# A nanobody against a cysteine-rich CPCC protein

The starting design is a 112-residue nanobody whose binding loops (CDRs) and framework both lie against the target, a cysteine-rich CPCC domain-containing protein from Rhizobium fredii. Every structure and binding effect described here is computed, not measured.

Target: MTGKGVQYFNLAASAASRRVEKDGYFACPCCDSYSLTEAGEWEICNVCGWEDDPAQEAVSDLAGGANKVSLLLARENYRLSGCSDPQKLNQRPKLP

Starting nanobody: EVQLVESGGGLVQAGGSLRLSCVASGITISNHNMAWYRQPPGNERDWVATINIRGTFYADSVKGRFTVSRDNAKNTLYLQMNSLEPEDTATYYCWDFFNGIWGQGTLVTVSS

Backbone model:
Amino acid sequence: MTGKGVQYFNLAASAASRRVEKDGYFACPCCDSYSLTEAGEWEICNVCGWEDDPAQEAVSDLAGGANKVSLLLARENYRLSGCSDPQKLNQRPKLP
Amino acid sequence: EVQLVESGGGLVQAGGSLRLSCVASGITISNHNMAWYRQPPGNERDWVATINIRGTFYADSVKGRFTVSRDNAKNTLYLQMNSLEPEDTATYYCWDFFNGIWGQGTLVTVSS
Repeated sequence: MTGKGVQYFNLAASAASRRVEKDGYFACPCCDSYSLTEAGEWEICNVCGWEDDPAQEAVSDLAGGANKVSLLLARENYRLSGCSDPQKLNQRPKLP
Repeated sequence: EVQLVESGGGLVQAGGSLRLSCVASGITISNHNMAWYRQPPGNERDWVATINIRGTFYADSVKGRFTVSRDNAKNTLYLQMNSLEPEDTATYYCWDFFNGIWGQGTLVTVSS
């Protein structure tokens, strides 16, 4: 395992453990909606579409995790377009 | 079968209005992140508008002219398009982010 991989694993575990639960839900790191039932478990937010990758939460400029875009970019995309990655649909589905 | 079906497109003069519908079947779109995209002739598909449980969002080119809404009882997404311009000519598609599906599209042509 490269030192970089170990670094991300340790940061991810620490970040997930710090998240606050309210009424059985956790806030999505991208849109702050309490839409997740677990923290740091790659659950997809039903508000903005962010997949809760704990490494990308811990390292907010990390692209190429479970989400192609970093958390920082996803937050900006959400603010402007209502979703974490409006470009994601260029990969799905086939045009008619 | 799971599908989204767009309708309401047609030919309209500049300055006119159209209301597009997107009826979902085989899936429930209530509270989903849904969007309208459009593909102008000979061009790539562009984002137009999004609706989710937190609100509505619009591309700068359509702000103030277009309104996205939905009727959960009818499982239908709408796009009200006012003050249409020739640059709005495109095939319009609805998209469900969580199910990853498109409709077949509805053609809107705005003549000068």

Residues are numbered sequentially along each chain, without an antibody numbering scheme. CDR1 and CDR2 cover target V47, S81 and G82, with CDR2 also reaching target S33. CDR3 and the framework gather around target L89 and P93. Each round is compared with the reference, the best design so far.

## Round 1: N31V

What happens when valine replaces N31 in CDR1?

The asparagine only grazes target N46. The mutation is predicted to be damaging, and the nanobody has no reliable placement. So faint a contact does not explain the loss.

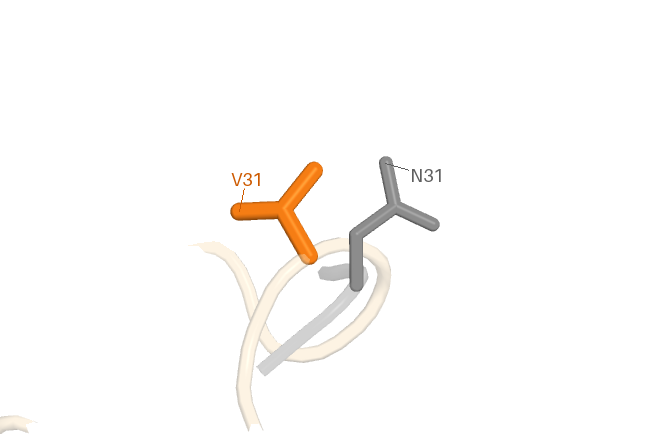
N31V laid onto the reference's pose, old side chain gray and new one orange, with no target residue (blue in other close-ups) near enough to draw. Here and below, any dashes link polar atoms that lie close in one sampled model; the discussion ignores those that don't recur across predictions.

## Round 2: F57N/F97L/F98L

How does the nanobody fare with three phenylalanines exchanged?

F57 in CDR2 rests on target S81 and G82. In CDR3, F97 meets target C83 and L89, and F98 meets target N46. The combination is predicted to be severely damaging and yields no dependable pose. Lost aromatic surface is a plausible cause, but the three effects cannot be separated.

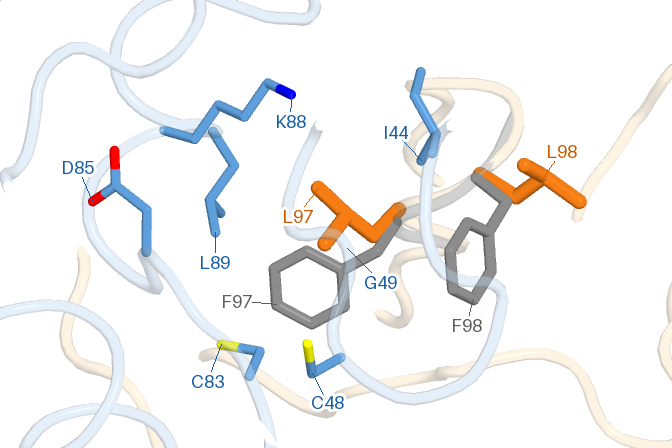
F97L/F98L laid onto the reference's pose, near target I44, C48, G49, C83 and L89.

## Round 3: N52Q/G100W

What comes of larger side chains in CDR2 and CDR3?

N52 hydrogen-bonds to the backbone of target V47 and G82, while G100 brushes target P93. Together the mutations are predicted to be damaging, leaving the pose uncertain. Glutamine may be too long for those bonds, or tryptophan too bulky.

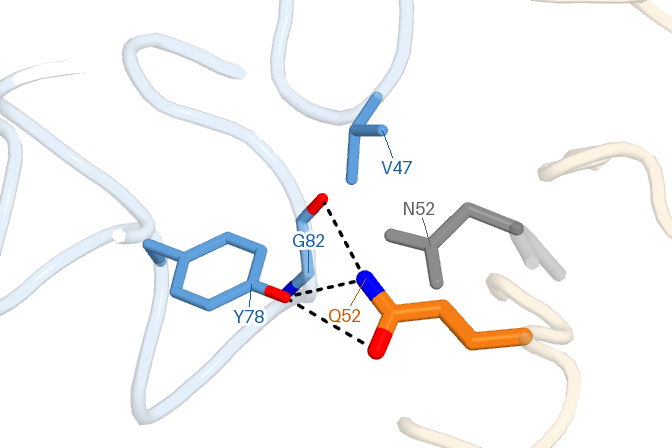
N52Q with target V47, Y78 and G82.

## Round 4: F57I/N99G/G100E

What does isoleucine at 57 do alongside a remodelled CDR3?

F57 lies over target S81 and G82, N99 has no lasting contact, and G100 skims target P93. Heavy damage is predicted, with no convincing complex. F57 gives up the most contact, which makes it the likeliest suspect.

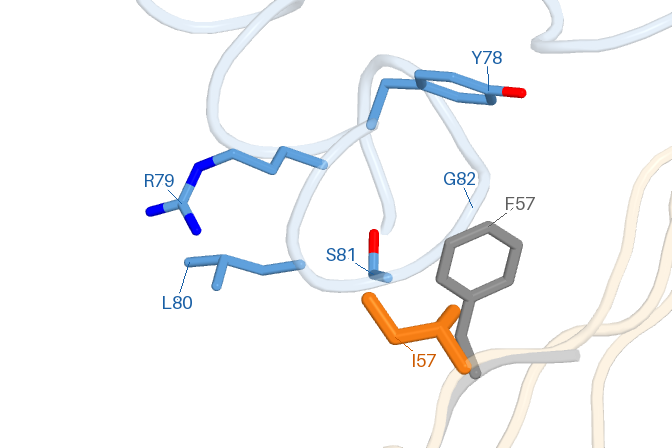
F57I laid onto the reference's pose, beside target Y78 through G82.

## Round 5: N33L

What if binder position 33, in CDR1, turns hydrophobic?

N33 touches target V47 and hydrogen-bonds to the backbone of target G82. Leucine is predicted to be advantageous, and this design becomes the reference.

L33 settles against target C48. Binder F97 gains target G49 and leaves C83, while binder T50 stops pressing on target S81. The asparagine's hydrogen bond appears dispensable, perhaps because nonpolar contact with the cysteine makes up for it.

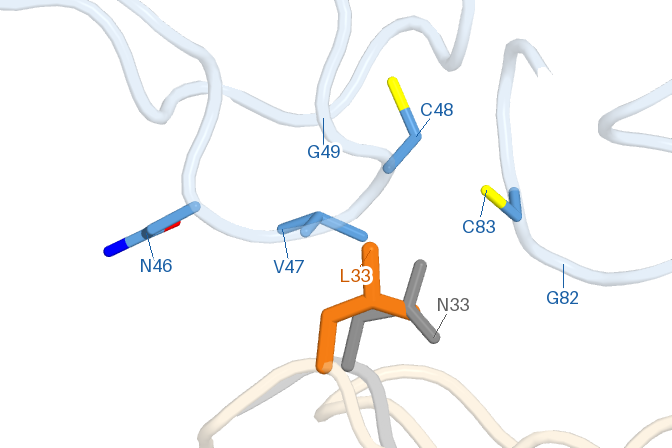
N33L among target N46 through G49, G82 and C83.

## Round 6: F97L/G100R

How do leucine and arginine fare in CDR3?

F97 now leans on target I44 and G49, and G100 has no consistent partner. The pair is predicted to be damaging. L97 only grazes target G49 and L89, and R100 just reaches target I44 and P93. In this pose, neither seems to replace the ring's packing.

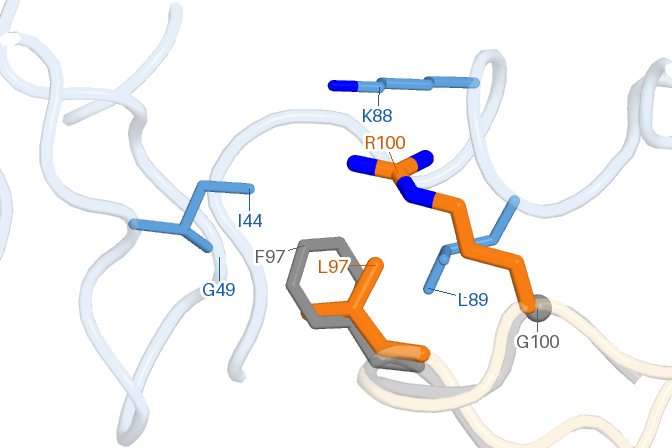
F97L/G100R with target I44, G49, K88 and L89.

## Round 7: N52V/F57T

What do two beta-branched residues do in CDR2?

N52 touches target V47 and bonds to the backbone there and at G82. F57 covers target Y78, S81 and G82. This exchange is predicted to be very damaging, and no trustworthy pose emerges. Valine's side chain cannot hydrogen-bond and threonine offers little surface, so either could be responsible.

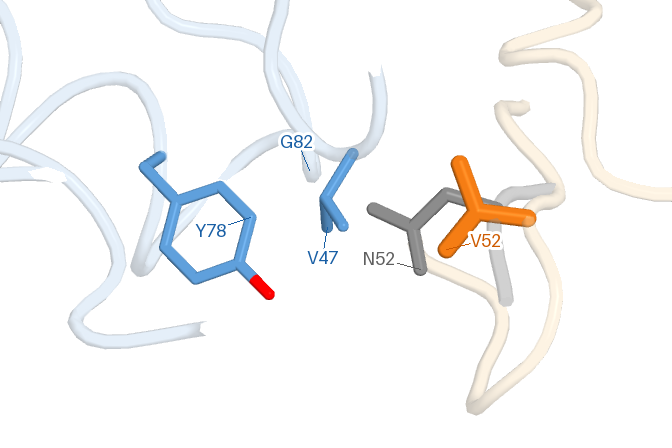
N52V laid onto the reference's pose, near target V47, Y78 and G82.

## Round 8: F97S

What is the effect of a small polar residue at 97?

The phenylalanine sits against target I44 and G49. Serine is predicted to be damaging. It keeps only a faint touch on target G49, suggesting that this position needs enough nonpolar bulk to reach the surface.

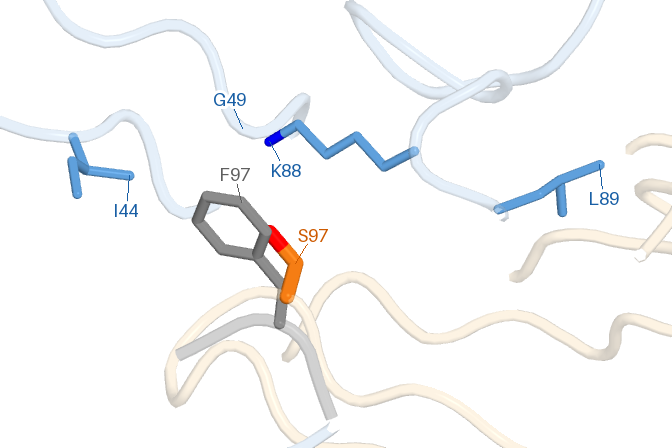
F97S with target I44, G49, K88 and L89.

## Round 9: L33Y/F57N

What follows when CDR1 gains a ring and CDR2 gives one up?

L33 contacts target C48, and F57 spans target Y78, S81 and G82. The prediction is strongly damaging, without a settled pose. Tyrosine may crowd its site, but F57N also featured in round 2 and could account for the loss.

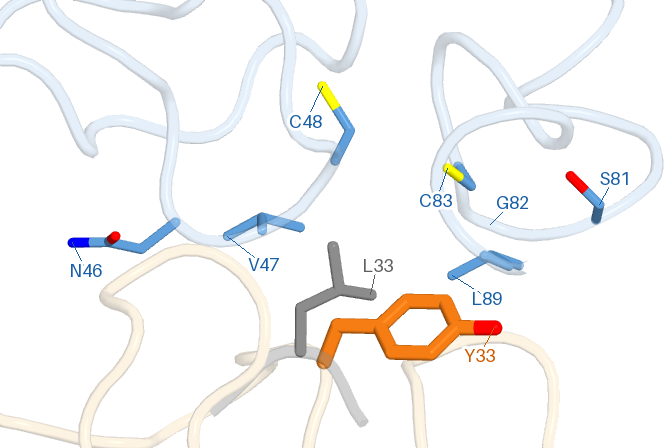
L33Y amid target N46 through C48, S81 through C83, and L89.

## Round 10: R54D/F97L/G100R

What does a charge reversal in CDR2 add to the round 6 mutations?

R54 hydrogen-bonds to target S33 and the backbone of target C31, and lies against target V47. F97 meets target I44 and G49, while G100 has no regular contact. The trio is predicted to be damaging. Unlike in round 6, the pose is unreliable, possibly because aspartate is too short to keep the arginine's bonds.

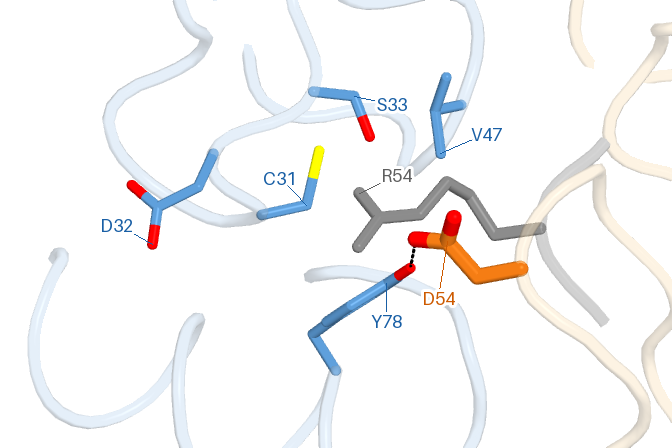
R54D with target C31, D32, S33, V47 and Y78.

## Round 11: F57I/F97Q

How do isoleucine and glutamine compare with two phenylalanines?

F57 rests on target Y78, S81 and G82, and F97 on target I44 and G49. Replacing both is predicted to be highly damaging, with no credible placement. The change probably weakens nonpolar packing at two separate patches.

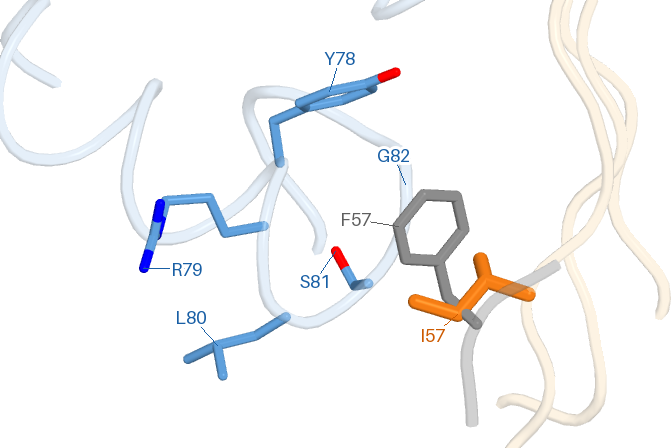
F57I beside target Y78 through G82.

## Round 12: F57G

What happens with no side chain at 57?

F57 lies across target Y78, S81 and G82. Glycine alone is predicted to be severely damaging, and the pose becomes uncertain. This isolates the position: its ring probably anchors CDR2 over the target's helix end, where the glycine leaves backbone exposed.

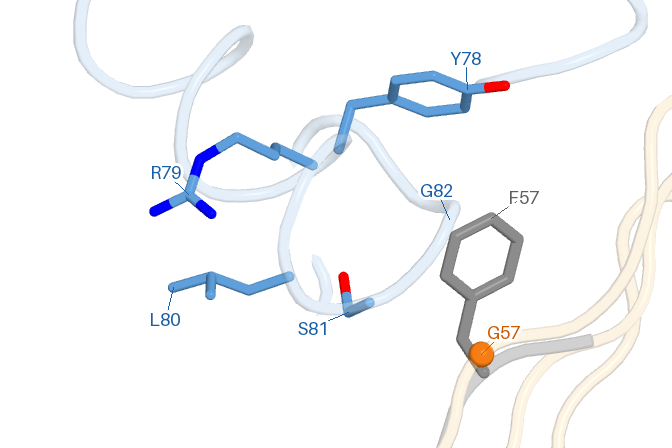
F57G beside target Y78 through G82.

## Round 13: L33G/R54D/G100R

What results from one mutation in each CDR?

L33 touches target C48. R54 bonds to target C31 and S33 and rests on target V47, while G100 lacks a steady partner. The set is predicted to be strongly advantageous and becomes the reference.

The pose shifts. G33 forms a backbone-to-backbone hydrogen bond with target N46, and D54 bonds to target Y78. R100 lies against target I44 and makes a salt bridge with target E51. Binder N52 trades its bond to target V47 for one to Y78, and binder Y37 and W47 close onto target P86.

R54D and G100R also appeared in round 10, so their value seems to depend on context. Glycine may let CDR1 approach more closely, though no variant tests it alone.

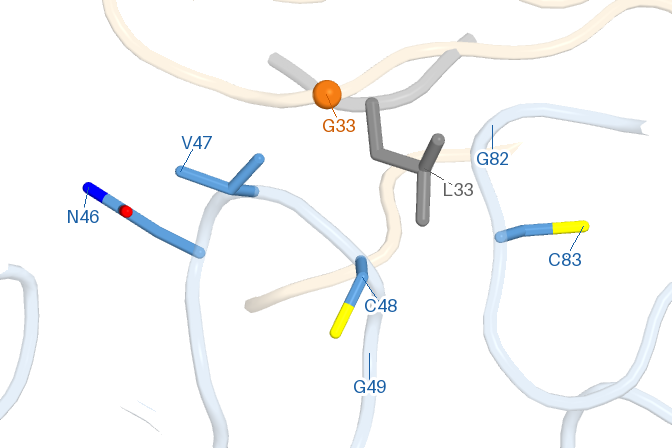
L33G among target N46 through G49, G82 and C83.

## Round 14: F57E/F97Y

How does the shifted pose respond to an acid at 57 and tyrosine at 97?

F57 covers target S81 and G82, and F97 contacts target C48, G49 and C83. A very damaging effect is predicted, with no reliable complex. Losing the ring at 57 could suffice, so the tyrosine's effect remains unknown.

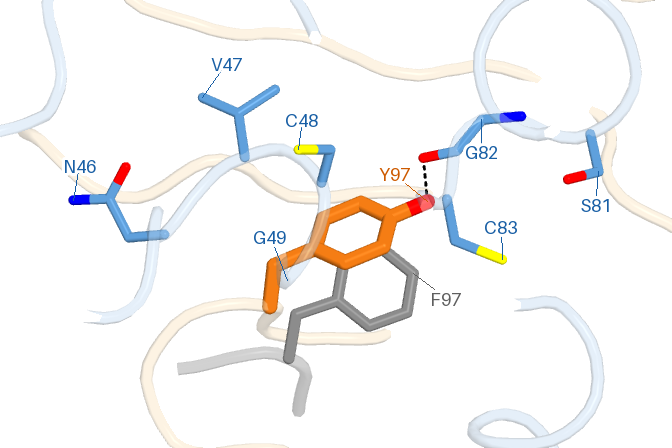
F97Y amid target N46 through G49 and S81 through C83.

## Round 15: F57Y

What difference does a hydroxyl make at 57?

F57 sits over target S81 and G82. Tyrosine is predicted to be tolerated, and the reference stays unchanged. Y57 keeps the same contacts, although binder Y37 no longer presses on target P86. The flat ring seems to be what counts.

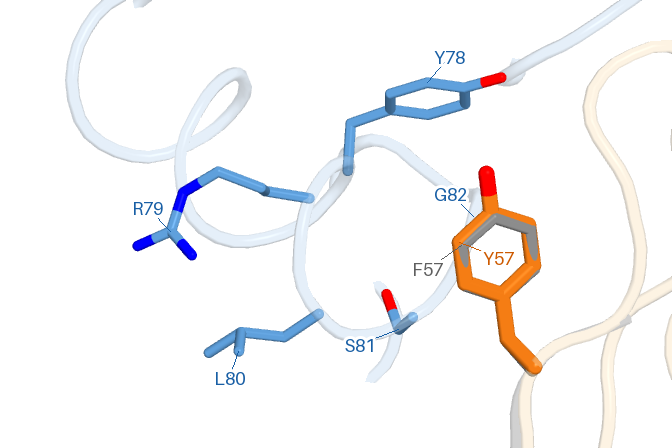
F57Y beside target Y78 through G82.

## Round 16: F97L/F98Y

What do leucine and tyrosine do side by side in CDR3?

F97 touches target C48, G49 and C83, and F98 touches target I44 and N46. This pair is predicted to be advantageous and is carried forward.

L97 retains both cysteine contacts. Y98 keeps the old ring's partners and also meets and hydrogen-bonds to target K94, while binder T50 gains target C83. The added bond may explain the gain, and leucine may suit this pose better than that of round 6, but neither mutation is isolated.

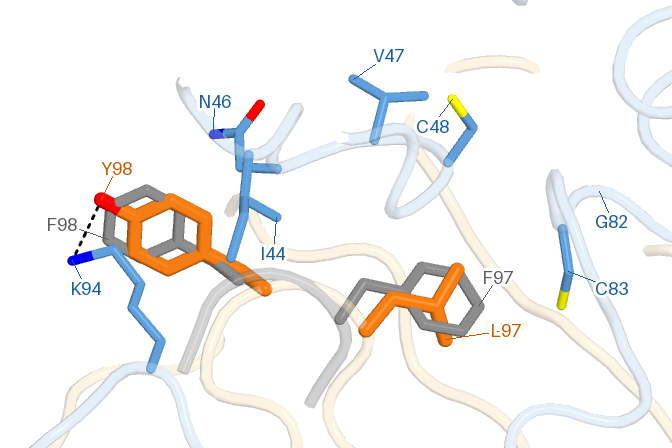
F97L/F98Y with target I44, N46 through C48, G82, C83 and K94.

## The best design

The round 16 design, carrying N33G/R54D/F97L/F98Y/G100R, is the best overall. It is predicted to bind far better than the start, with a confidently modelled interface.

Final nanobody: EVQLVESGGGLVQAGGSLRLSCVASGITISNHGMAWYRQPPGNERDWVATINIDGTFYADSVKGRFTVSRDNAKNTLYLQMNSLEPEDTATYYCWDLYNRIWGQGTLVTVSS

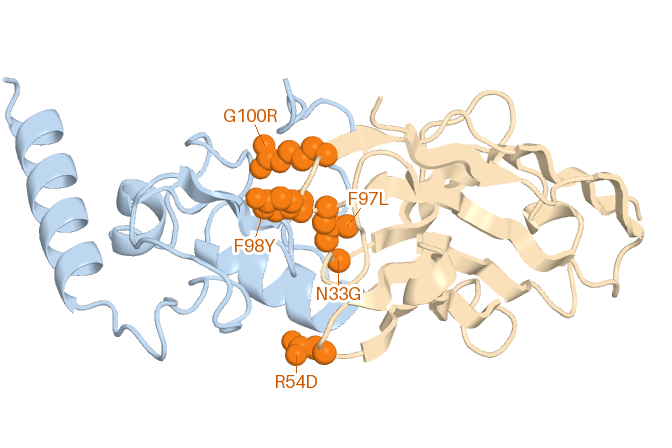
The final complex, target pale blue and binder pale orange, with side chains that differ from the start as orange spheres.

## What this target wants

Most clearly, the predictions favor phenylalanine or tyrosine at binder position 57, over target S81 and G82. Nearby, they favor keeping binder N52, which bonds to target Y78 and the G82 backbone, though it was never changed alone.

They favor binder G33, D54 and R100 as a set, pairing with target N46, Y78 and E51 respectively, even though R100 also lies near the like charge of target K88. In that pose, they favor a nonpolar residue at binder 97 against target C48 and C83, with tyrosine at 98 reaching target K94. Framework Y37, R45, W47 and W102 complete the modelled interface around target P86 and L89.

The predictions argue against non-aromatic residues at binder 57, serine at 97 and valine at 31. They also caution against transferring part of a favorable set, since the same mutations can fare differently with other neighbors.